# Editing a minibinder against the ribonuclease P protein

The surface this binder covers is built from helices, strands and loops, with arginines scattered around a patch of hydrophobic side chains. It belongs to the protein component of ribonuclease P from Actinomycetes. The binder is a 69-residue minibinder with three helices.

Target sequence: MLPSRYRLRRSSDFKAVLRRGRRVAGRYIVVYLSTSDTDRPGPQAGFVVGRNVGGAVVRNRIRRRLRHIVAARLAVIPARKRIVVRALPAAAAASFAELAAEFDRLLGRLTQTKNSQGTS

Starting binder: DNPSNMDFDREERIVERSIERFEAGRLSPEQIERLIERIEILHDMAEARGDEDLAENLLDVAFEANAAL

Predicted starting complex, target first:
């Protein structure tokens, strides 16, 4: 369960993440990350599960899984960041473990500071 | 109060028709911009009413519509 104080709910915030955020796409999901301009102490997470993923039952299941995946990882998502997780159609056939592993991989790429490690 | 409920129902109908046209690829970029504006209004109303399912569905469409611009 993702507490409401960590949920991104405003359309303007989703638009800002889409327009100004960094993104990395995988097989099942796309993860977007941008800087929040709010005073809220923790990260804010939003979820996009479009109609091309499936019917309402399928979409609600995927949204719930993605919420659980993010809720378990709030400590490693940078504070004062907005994160949006967008499901791709292939997410409907993915296991929970596959979604979680892909989220971790994509988040790692978004938060990796290759500039500070590129001394060689 | 009653006028606010009529405004909500009217806005929902307009937005639903426009979403159908958007999904069919029948909106110009200008019409997509207007759809996004209407979705944002309806979303604020859905949030105020506690209609979480509608609010989430509207955010999904708004995200897709913005991406199409």
């Amino acid at each position: 369960m993702l507490p409401s104080r960590y949920r991104l709910r405003r359309s303007s915030d989703f638009k800002a993440v889409l327009r100004r955020g960094r993104r990395v796409a995988g097989r099942y999901i796309v993860v977007y990350l941008s800087t929040s301009d709010t005073d809220r102490p923790g990260p804010q997470a939003g979820f996009v599960v479009g109609r091309n993923v499936g019917g309402a039952v399928v979409r609600n299941r995927i949204r719930r899984r993605l919420r659980h995946i993010v809720a378990a990882r709030l400590a490693v998502i940078p504070a004062r960041k907005r994160i949006v997780v967008r499901a791709l159609p292939a997410a409907a056939a993915a296991s929970f473990a596959e979604l979680a592993a892909e989220f971790d991989r994509l988040l790692g790429r978004l938060t990796q500071t290759k500039n500070s490690q590129g001394t060689s | 109060d009653n006028p606010s409920n009529m405004d909500f129902d009217r806005e929902e109908r307009i937005v639903e028709r426009s979403i159908e046209r958007f999904e069919a690829g029948r909106l110009s970029p200008e019409q997509i911009e207007r759809l996004i504006e209407r979705i944002e209004i309806l979303h604020d109303m859905a949030e105020a009413r506690g209609d979480e399912d509608l609010a989430e569905n509207l955010l999904d469409v708004a995200f897709e519509a913005n991406a199409a611009l």

Every structure here is computed, and every change in binding is a prediction from the modelled interface, not a measurement. Each step is compared with the baseline, the best design so far. Edits come in pairs, so an outcome belongs to both.

## Step 1: L59M/N66W

Both positions lie on the binder's third helix. Leu59 rests against the target's Arg9, Ser11 and Phe14, while Asn66 touches Lys15 and hydrogen-bonds to Arg19.

The edited binder is likely far tighter than the starting design, and becomes the baseline. Met59 keeps Ser11 and Phe14, and Trp66 spreads across Phe14, Lys15 and Leu18, plausibly burying more hydrophobic surface. The binder's His43 and Asp44 also pick up the target's Ser11.

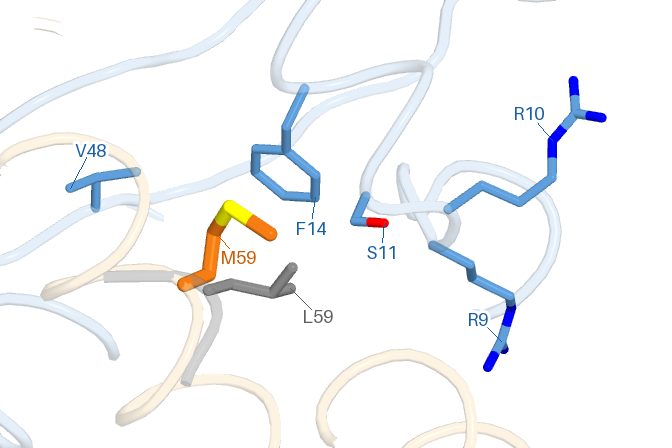
L59M near the target's Arg9, Ser11 and Phe14, with the old side chain gray, the new one orange and target residues blue. Only one of the repeated predictions is pictured each time, with dashes for its possible hydrogen bonds; the discussion ignores those that don't recur across predictions.

## Step 2: E16F/A67L

Glu16, on the first helix, has no lasting contact with the target. Ala67, on the third, just grazes the target's Leu18.

Relative to the baseline, E16F/A67L is predicted to strengthen the association, and both edits carry forward. Leu67 reaches the target's Leu18 and Arg86, while Phe16 stays off the interface. Fuller packing at the edge of the hydrophobic patch is the likelier explanation.

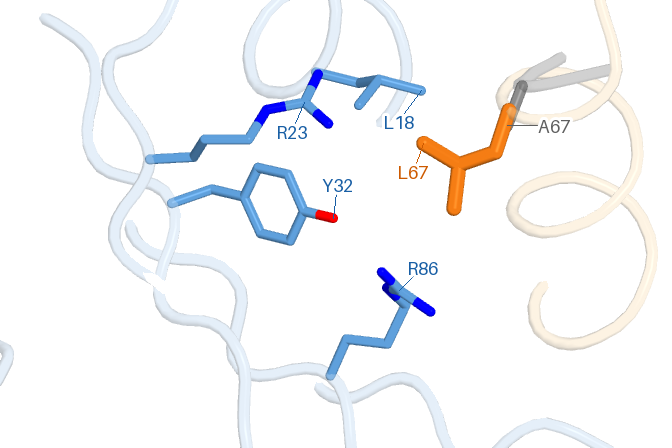
A67L beside the target's Leu18, Tyr32 and Arg86.

## Step 3: F63S/E64L

The binder's Phe63 nestles among the target's Phe14, Leu18, Tyr32, Val48, Val84 and Arg86. Its neighbor Glu64 forms a salt bridge with Arg86.

The pair makes the modelled binder far less sticky, so the baseline stands. Ser63 and Leu64 each touch only Val48. A small polar serine probably leaves the ring's pocket largely empty, and leucine cannot pair with an arginine's charge.

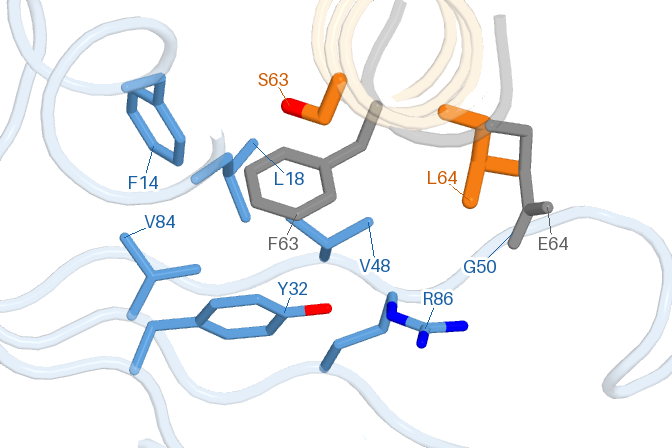
F63S/E64L among the target's Phe14, Leu18, Tyr32, Val48 and Arg86.

## Step 4: D1G/E64D

Asp1 sits at the binder's tip, with no stable target contact. Glu64 still pairs with the target's Arg86.

This binder is likely tighter than the baseline and replaces it. Gly1 stays clear of the target. Asp64 trades the salt bridge for a hydrogen bond to the backbone of Arg51, and the binder's Asp60 and Val61 now lean on that arginine too. The shorter acid may let the helix settle against Arg51.

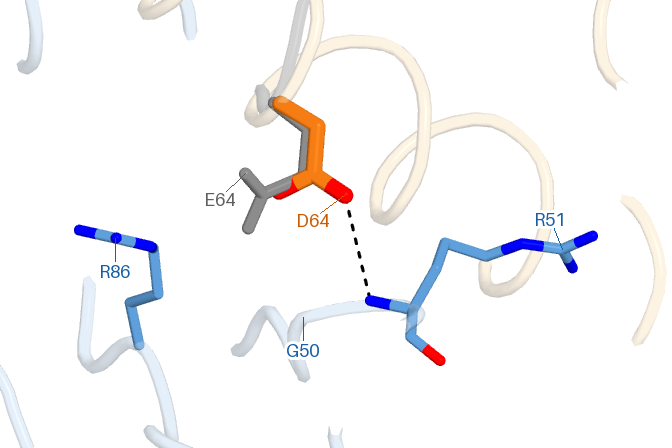
E64D with the target's Gly50, Arg51 and Arg86.

## Step 5: E23A/D60N

Glu23, on the first helix, forms a salt bridge with the target's Arg51. Asp60, on the third, hydrogen-bonds to the Val49 backbone, touches Arg51 and pairs with Arg59 and Arg63.

E23A/D60N is predicted to weaken the association greatly and is dropped. Ala23 loses touch with the target. Asn60 hydrogen-bonds to Arg63 and the backbones of Phe47 and Val49, but makes no salt bridges. Asparagine has nearly aspartate's shape, which suggests that charge matters at one or both positions.

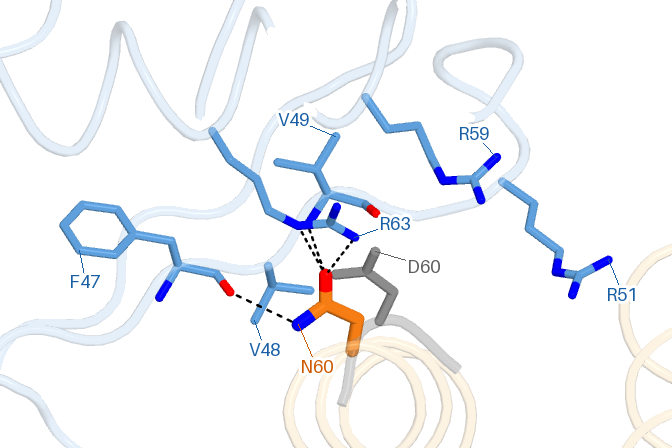
D60N near the target's Phe47, Val49, Arg59 and Arg63.

## Step 6: E23I/E56A

The binder's Glu23 pairs with the target's Arg51, and Glu56, on the third helix, pairs with Arg63 and Arg67.

These edits leave the binder far less sticky in the prediction, and neither is kept. Ile23 only brushes Arg51, as Ala56 does Arg63. The binder's Asp64 gains a salt bridge to Arg51, apparently too little to make up for the missing acids.

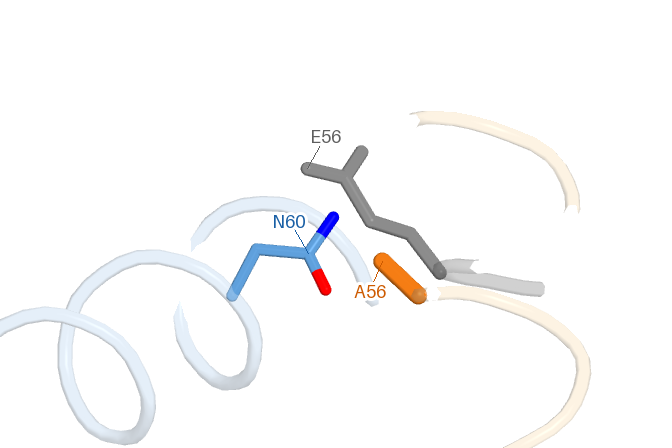
E56A near the target's Asn60, with the old binder laid onto the new pose.

## Step 7: E40Q/E47K

These glutamates belong to the second helix. Glu40 touches the target's Ser11 and pairs with Lys15, while Glu47 pairs with Arg9.

The variant is likely far looser than the baseline, which stays. Its placement is too uncertain to read contacts from. Neutralizing one acid and reversing another would be expected to suit this positive surface poorly.

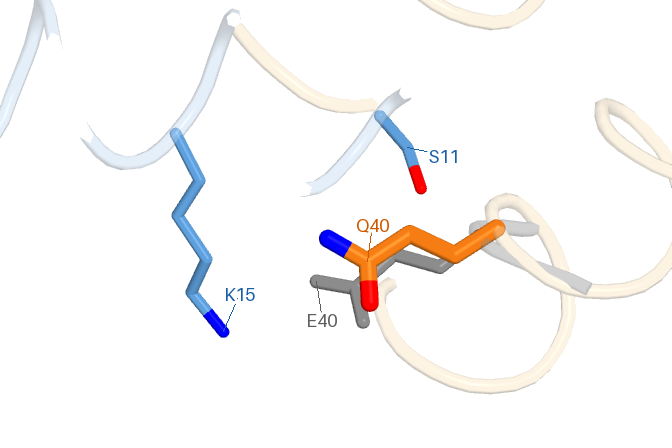
E40Q by the target's Ser11 and Lys15, with the variant laid onto the earlier design's pose.

## Step 8: E52R/L67V

At opposite ends of the third helix, Glu52 skims the target's Arg7 and Leu67 lies against Leu18 and Arg86.

The predicted association is much weaker than the baseline's, and the pair is discarded. No reliable pose emerges, so any explanation is tentative. Arg52 might be repelled by Arg7, and valine is both shorter than leucine and less comfortable in a helix.

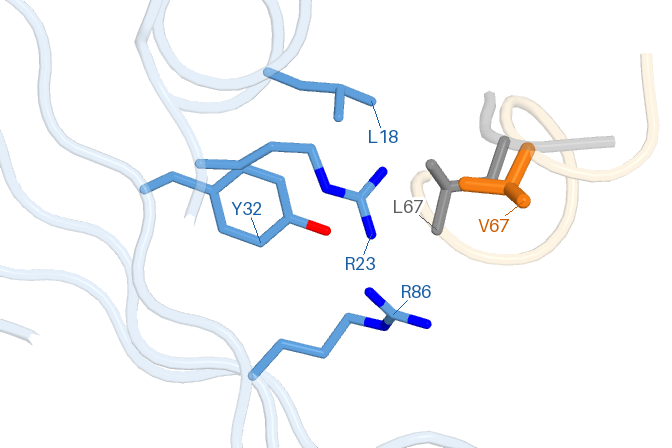
L67V near the target's Leu18 and Arg86, with the variant laid onto the earlier design's pose.

## Step 9: A62L/L69V

Neither Ala62, on the third helix, nor Leu69, at the binder's end, holds a steady contact with the target.

A62L/L69V renders the modelled binder stickier and sets a new baseline. Leu62 just reaches the target's Ser11, Val69 stays away, and the binder's Leu67 lets go of Arg86. These contacts do not explain the gain.

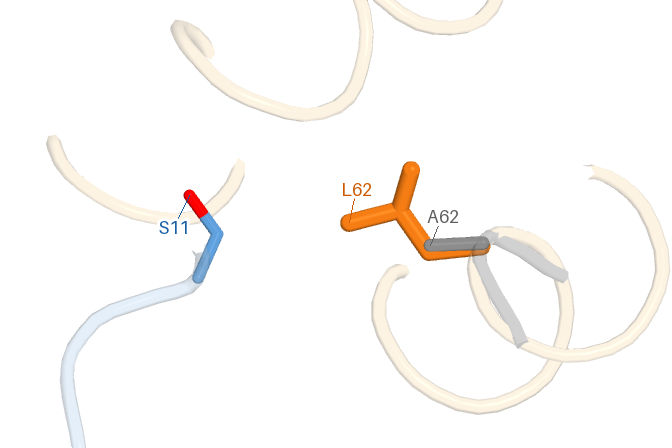
A62L next to the target's Ser11.

## Step 10: I41A/D53A

Ile41, on the second helix, and Asp53, on the third, both lie outside the interface.

The binder is likely on par with the baseline, which is retained. Neither alanine engages the target. Losing an acid seems tolerable here, where it has no target partner.

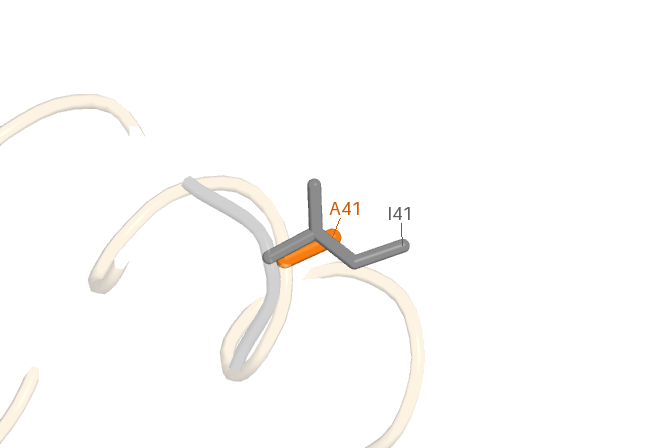
I41A, with no target residue close enough to draw.

## Step 11: E40L/D60L

The binder's Glu40 meets the target's Ser11 and Lys15. Asp60 holds the Val49 backbone and pairs with Arg59 and Arg63.

Relative to the baseline, E40L/D60L is expected to weaken the association sharply, and it goes no further. The pose cannot be pinned down. Leucine side chains offer neither charge nor hydrogen bonds, so both polar sites presumably go unsatisfied.

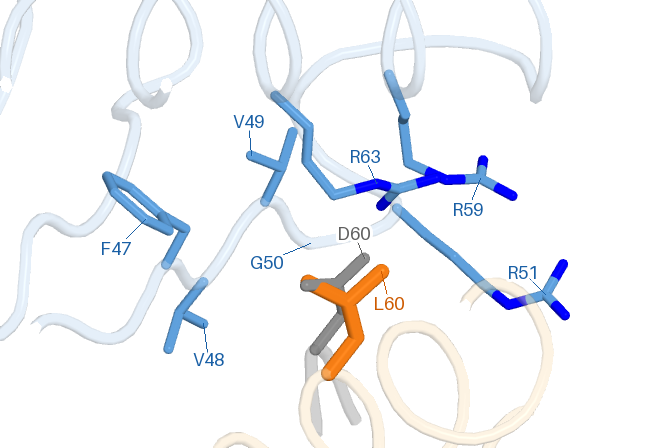
D60L with the target's Val49, Arg51, Arg59 and Arg63.

## Step 12: E23P/D60T

The binder's Glu23 and Asp60 both touch the target's Arg51, and Asp60 also engages Val49, Arg59 and Arg63.

The modelled binder turns far less sticky, leaving the baseline in place. Pro23 makes no lasting contact and may distort its helix. Thr60 sits against Val48, Val49 and Gly50 without salt bridges. Lost charge is a plausible common thread with the earlier edits at these positions.

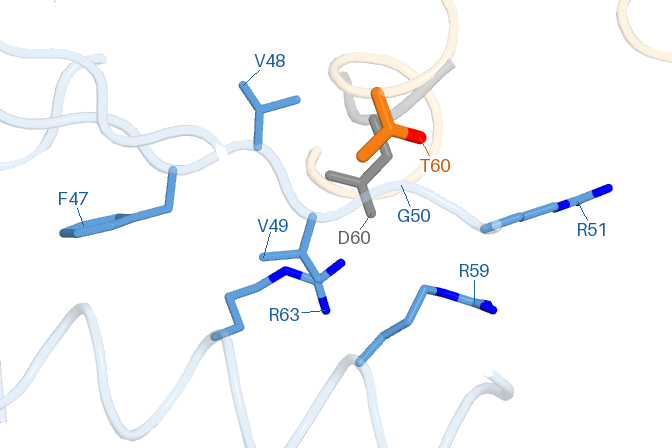
D60T beside the target's Val48, Val49, Gly50 and nearby arginines.

## Step 13: V61E/F63M

On the third helix, Val61 leans on the target's Arg51, and Phe63 occupies the hydrophobic pocket.

This binder is likely much looser than the baseline and is set aside. Glu61 gains a salt bridge to Arg51. Met63 touches Phe14, Lys15, Leu18 and Val48 but misses Tyr32, Val84 and Arg86, and the second helix loses contacts with Ser11. An extra charge pair apparently cannot offset a less completely filled pocket.

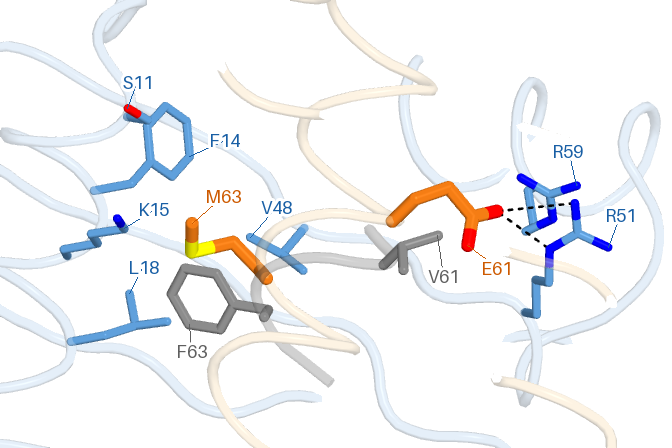
V61E/F63M with the target's Phe14, Leu18, Val48 and Arg51.

## Step 14: H43N/D44E

Both second-helix residues meet the target's Ser11. His43 rests against it, and Asp44 hydrogen-bonds to its side chain and backbone.

H43N/D44E is predicted to weaken the association, though less drastically than the previous pair, and is not kept. Asn43 only grazes Arg9 and Ser11, and Glu44 finds no steady partner. Charge at position 44 is preserved, so this site seems to depend on side-chain length and shape.

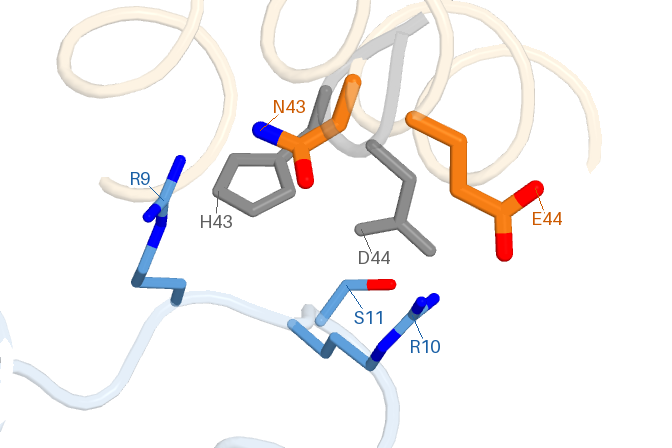
H43N/D44E near the target's Arg9, Arg10 and Ser11.

## Step 15: M59I/F63N

The binder's Met59 covers the target's Ser11 and Phe14. A helical turn away, Phe63 shares Phe14 and extends to Tyr32 and Val84.

The edits make the binder far less sticky in the model, and the baseline holds. The binder adopts a different pose: Ile59 meets Ser4 and Arg7, while Asn63 touches Phe14 and hydrogen-bonds to Arg7 and the Phe47 backbone. The shift suggests that the original side chains help fix the helix in place.

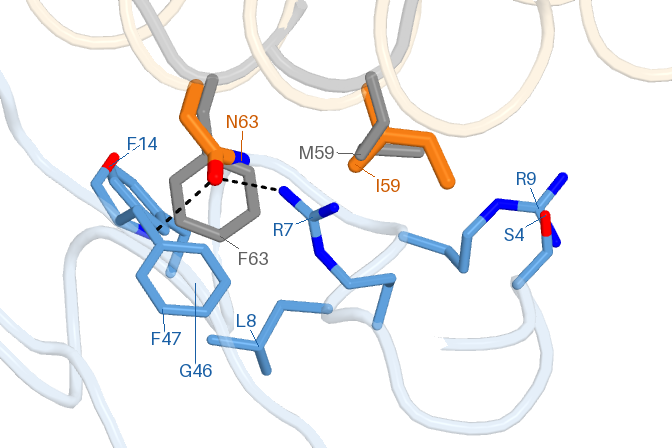
M59I/F63N near the target's Ser4, Arg7, Phe14 and Phe47, with the old binder laid onto the new pose.

## Step 16: E40D/L67R

The binder's Glu40 spans the target's Ser11 and Lys15, and Leu67 rests on Leu18.

The variant is likely far looser than the baseline and is passed over. Asp40 hydrogen-bonds to Ser11 but no longer pairs with Lys15, perhaps for lack of reach. The binder's new Arg67 lands near the target's Arg86, where like charges should repel. His43 and Asp44 of the binder also lose Ser11.

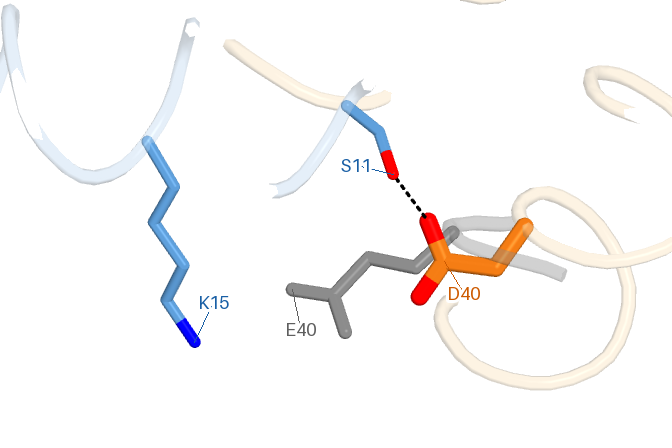
E40D beside the target's Ser11 and Lys15.

## Step 17: D64E/W66N

In this baseline, Asp64 lightly touches the target's Gly50 and Arg51, while Trp66 covers Phe14, Lys15 and Leu18. Both edits restore starting residues.

The computed association is much weaker, so the baseline remains. Glu64 regains its salt bridge to Arg86, but Asn66 touches only Leu18, and the binder's Val61 leaves Arg51. Together with steps 1 and 4, this suggests that broad packing is worth more than that salt bridge.

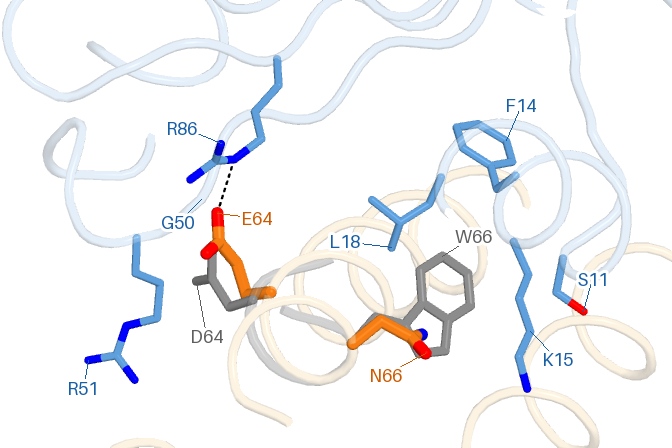
D64E/W66N with the target's Phe14, Lys15, Leu18, Arg51 and Arg86.

## The resulting design

The best design comes from step 9 and carries D1G/E16F/L59M/A62L/E64D/W66 in place of Asn66, along with A67L/L69V. It is predicted to bind far more tightly than the start, through a confidently modelled interface.

Final binder: GNPSNMDFDREERIVFRSIERFEAGRLSPEQIERLIERIEILHDMAEARGDEDLAENLMDVLFDAWLAV

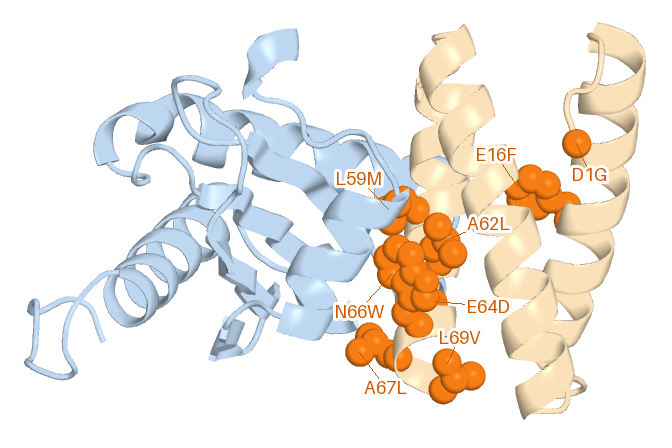
The final complex, with the target pale blue, the binder pale orange and side chains that differ from the start as orange spheres.

## What this target wants

The predictions favor a hydrophobic center on the binder's third helix. Phe63 fills the pocket among the target's Phe14, Leu18, Tyr32, Val48 and Val84, flanked by Met59, a large aromatic at 66 and leucine at 67.

Around that center, they favor acids facing the target's positive charges: Asp60 for Arg59 and Arg63, Glu56 for Arg63 and Arg67, Glu23 for Arg51, Glu40 for Lys15, and Glu47 for Arg9. Length appears to count too, with glutamate preferred at 40 and aspartate at 44 and 64. The binder's His43 and Asp44 suit the target's Ser11.

Since no edit was tested alone, these preferences are inferences. The predictions argue against replacing the aromatic rings with smaller side chains, neutralizing paired acids, or placing positive charges opposite the target's arginines.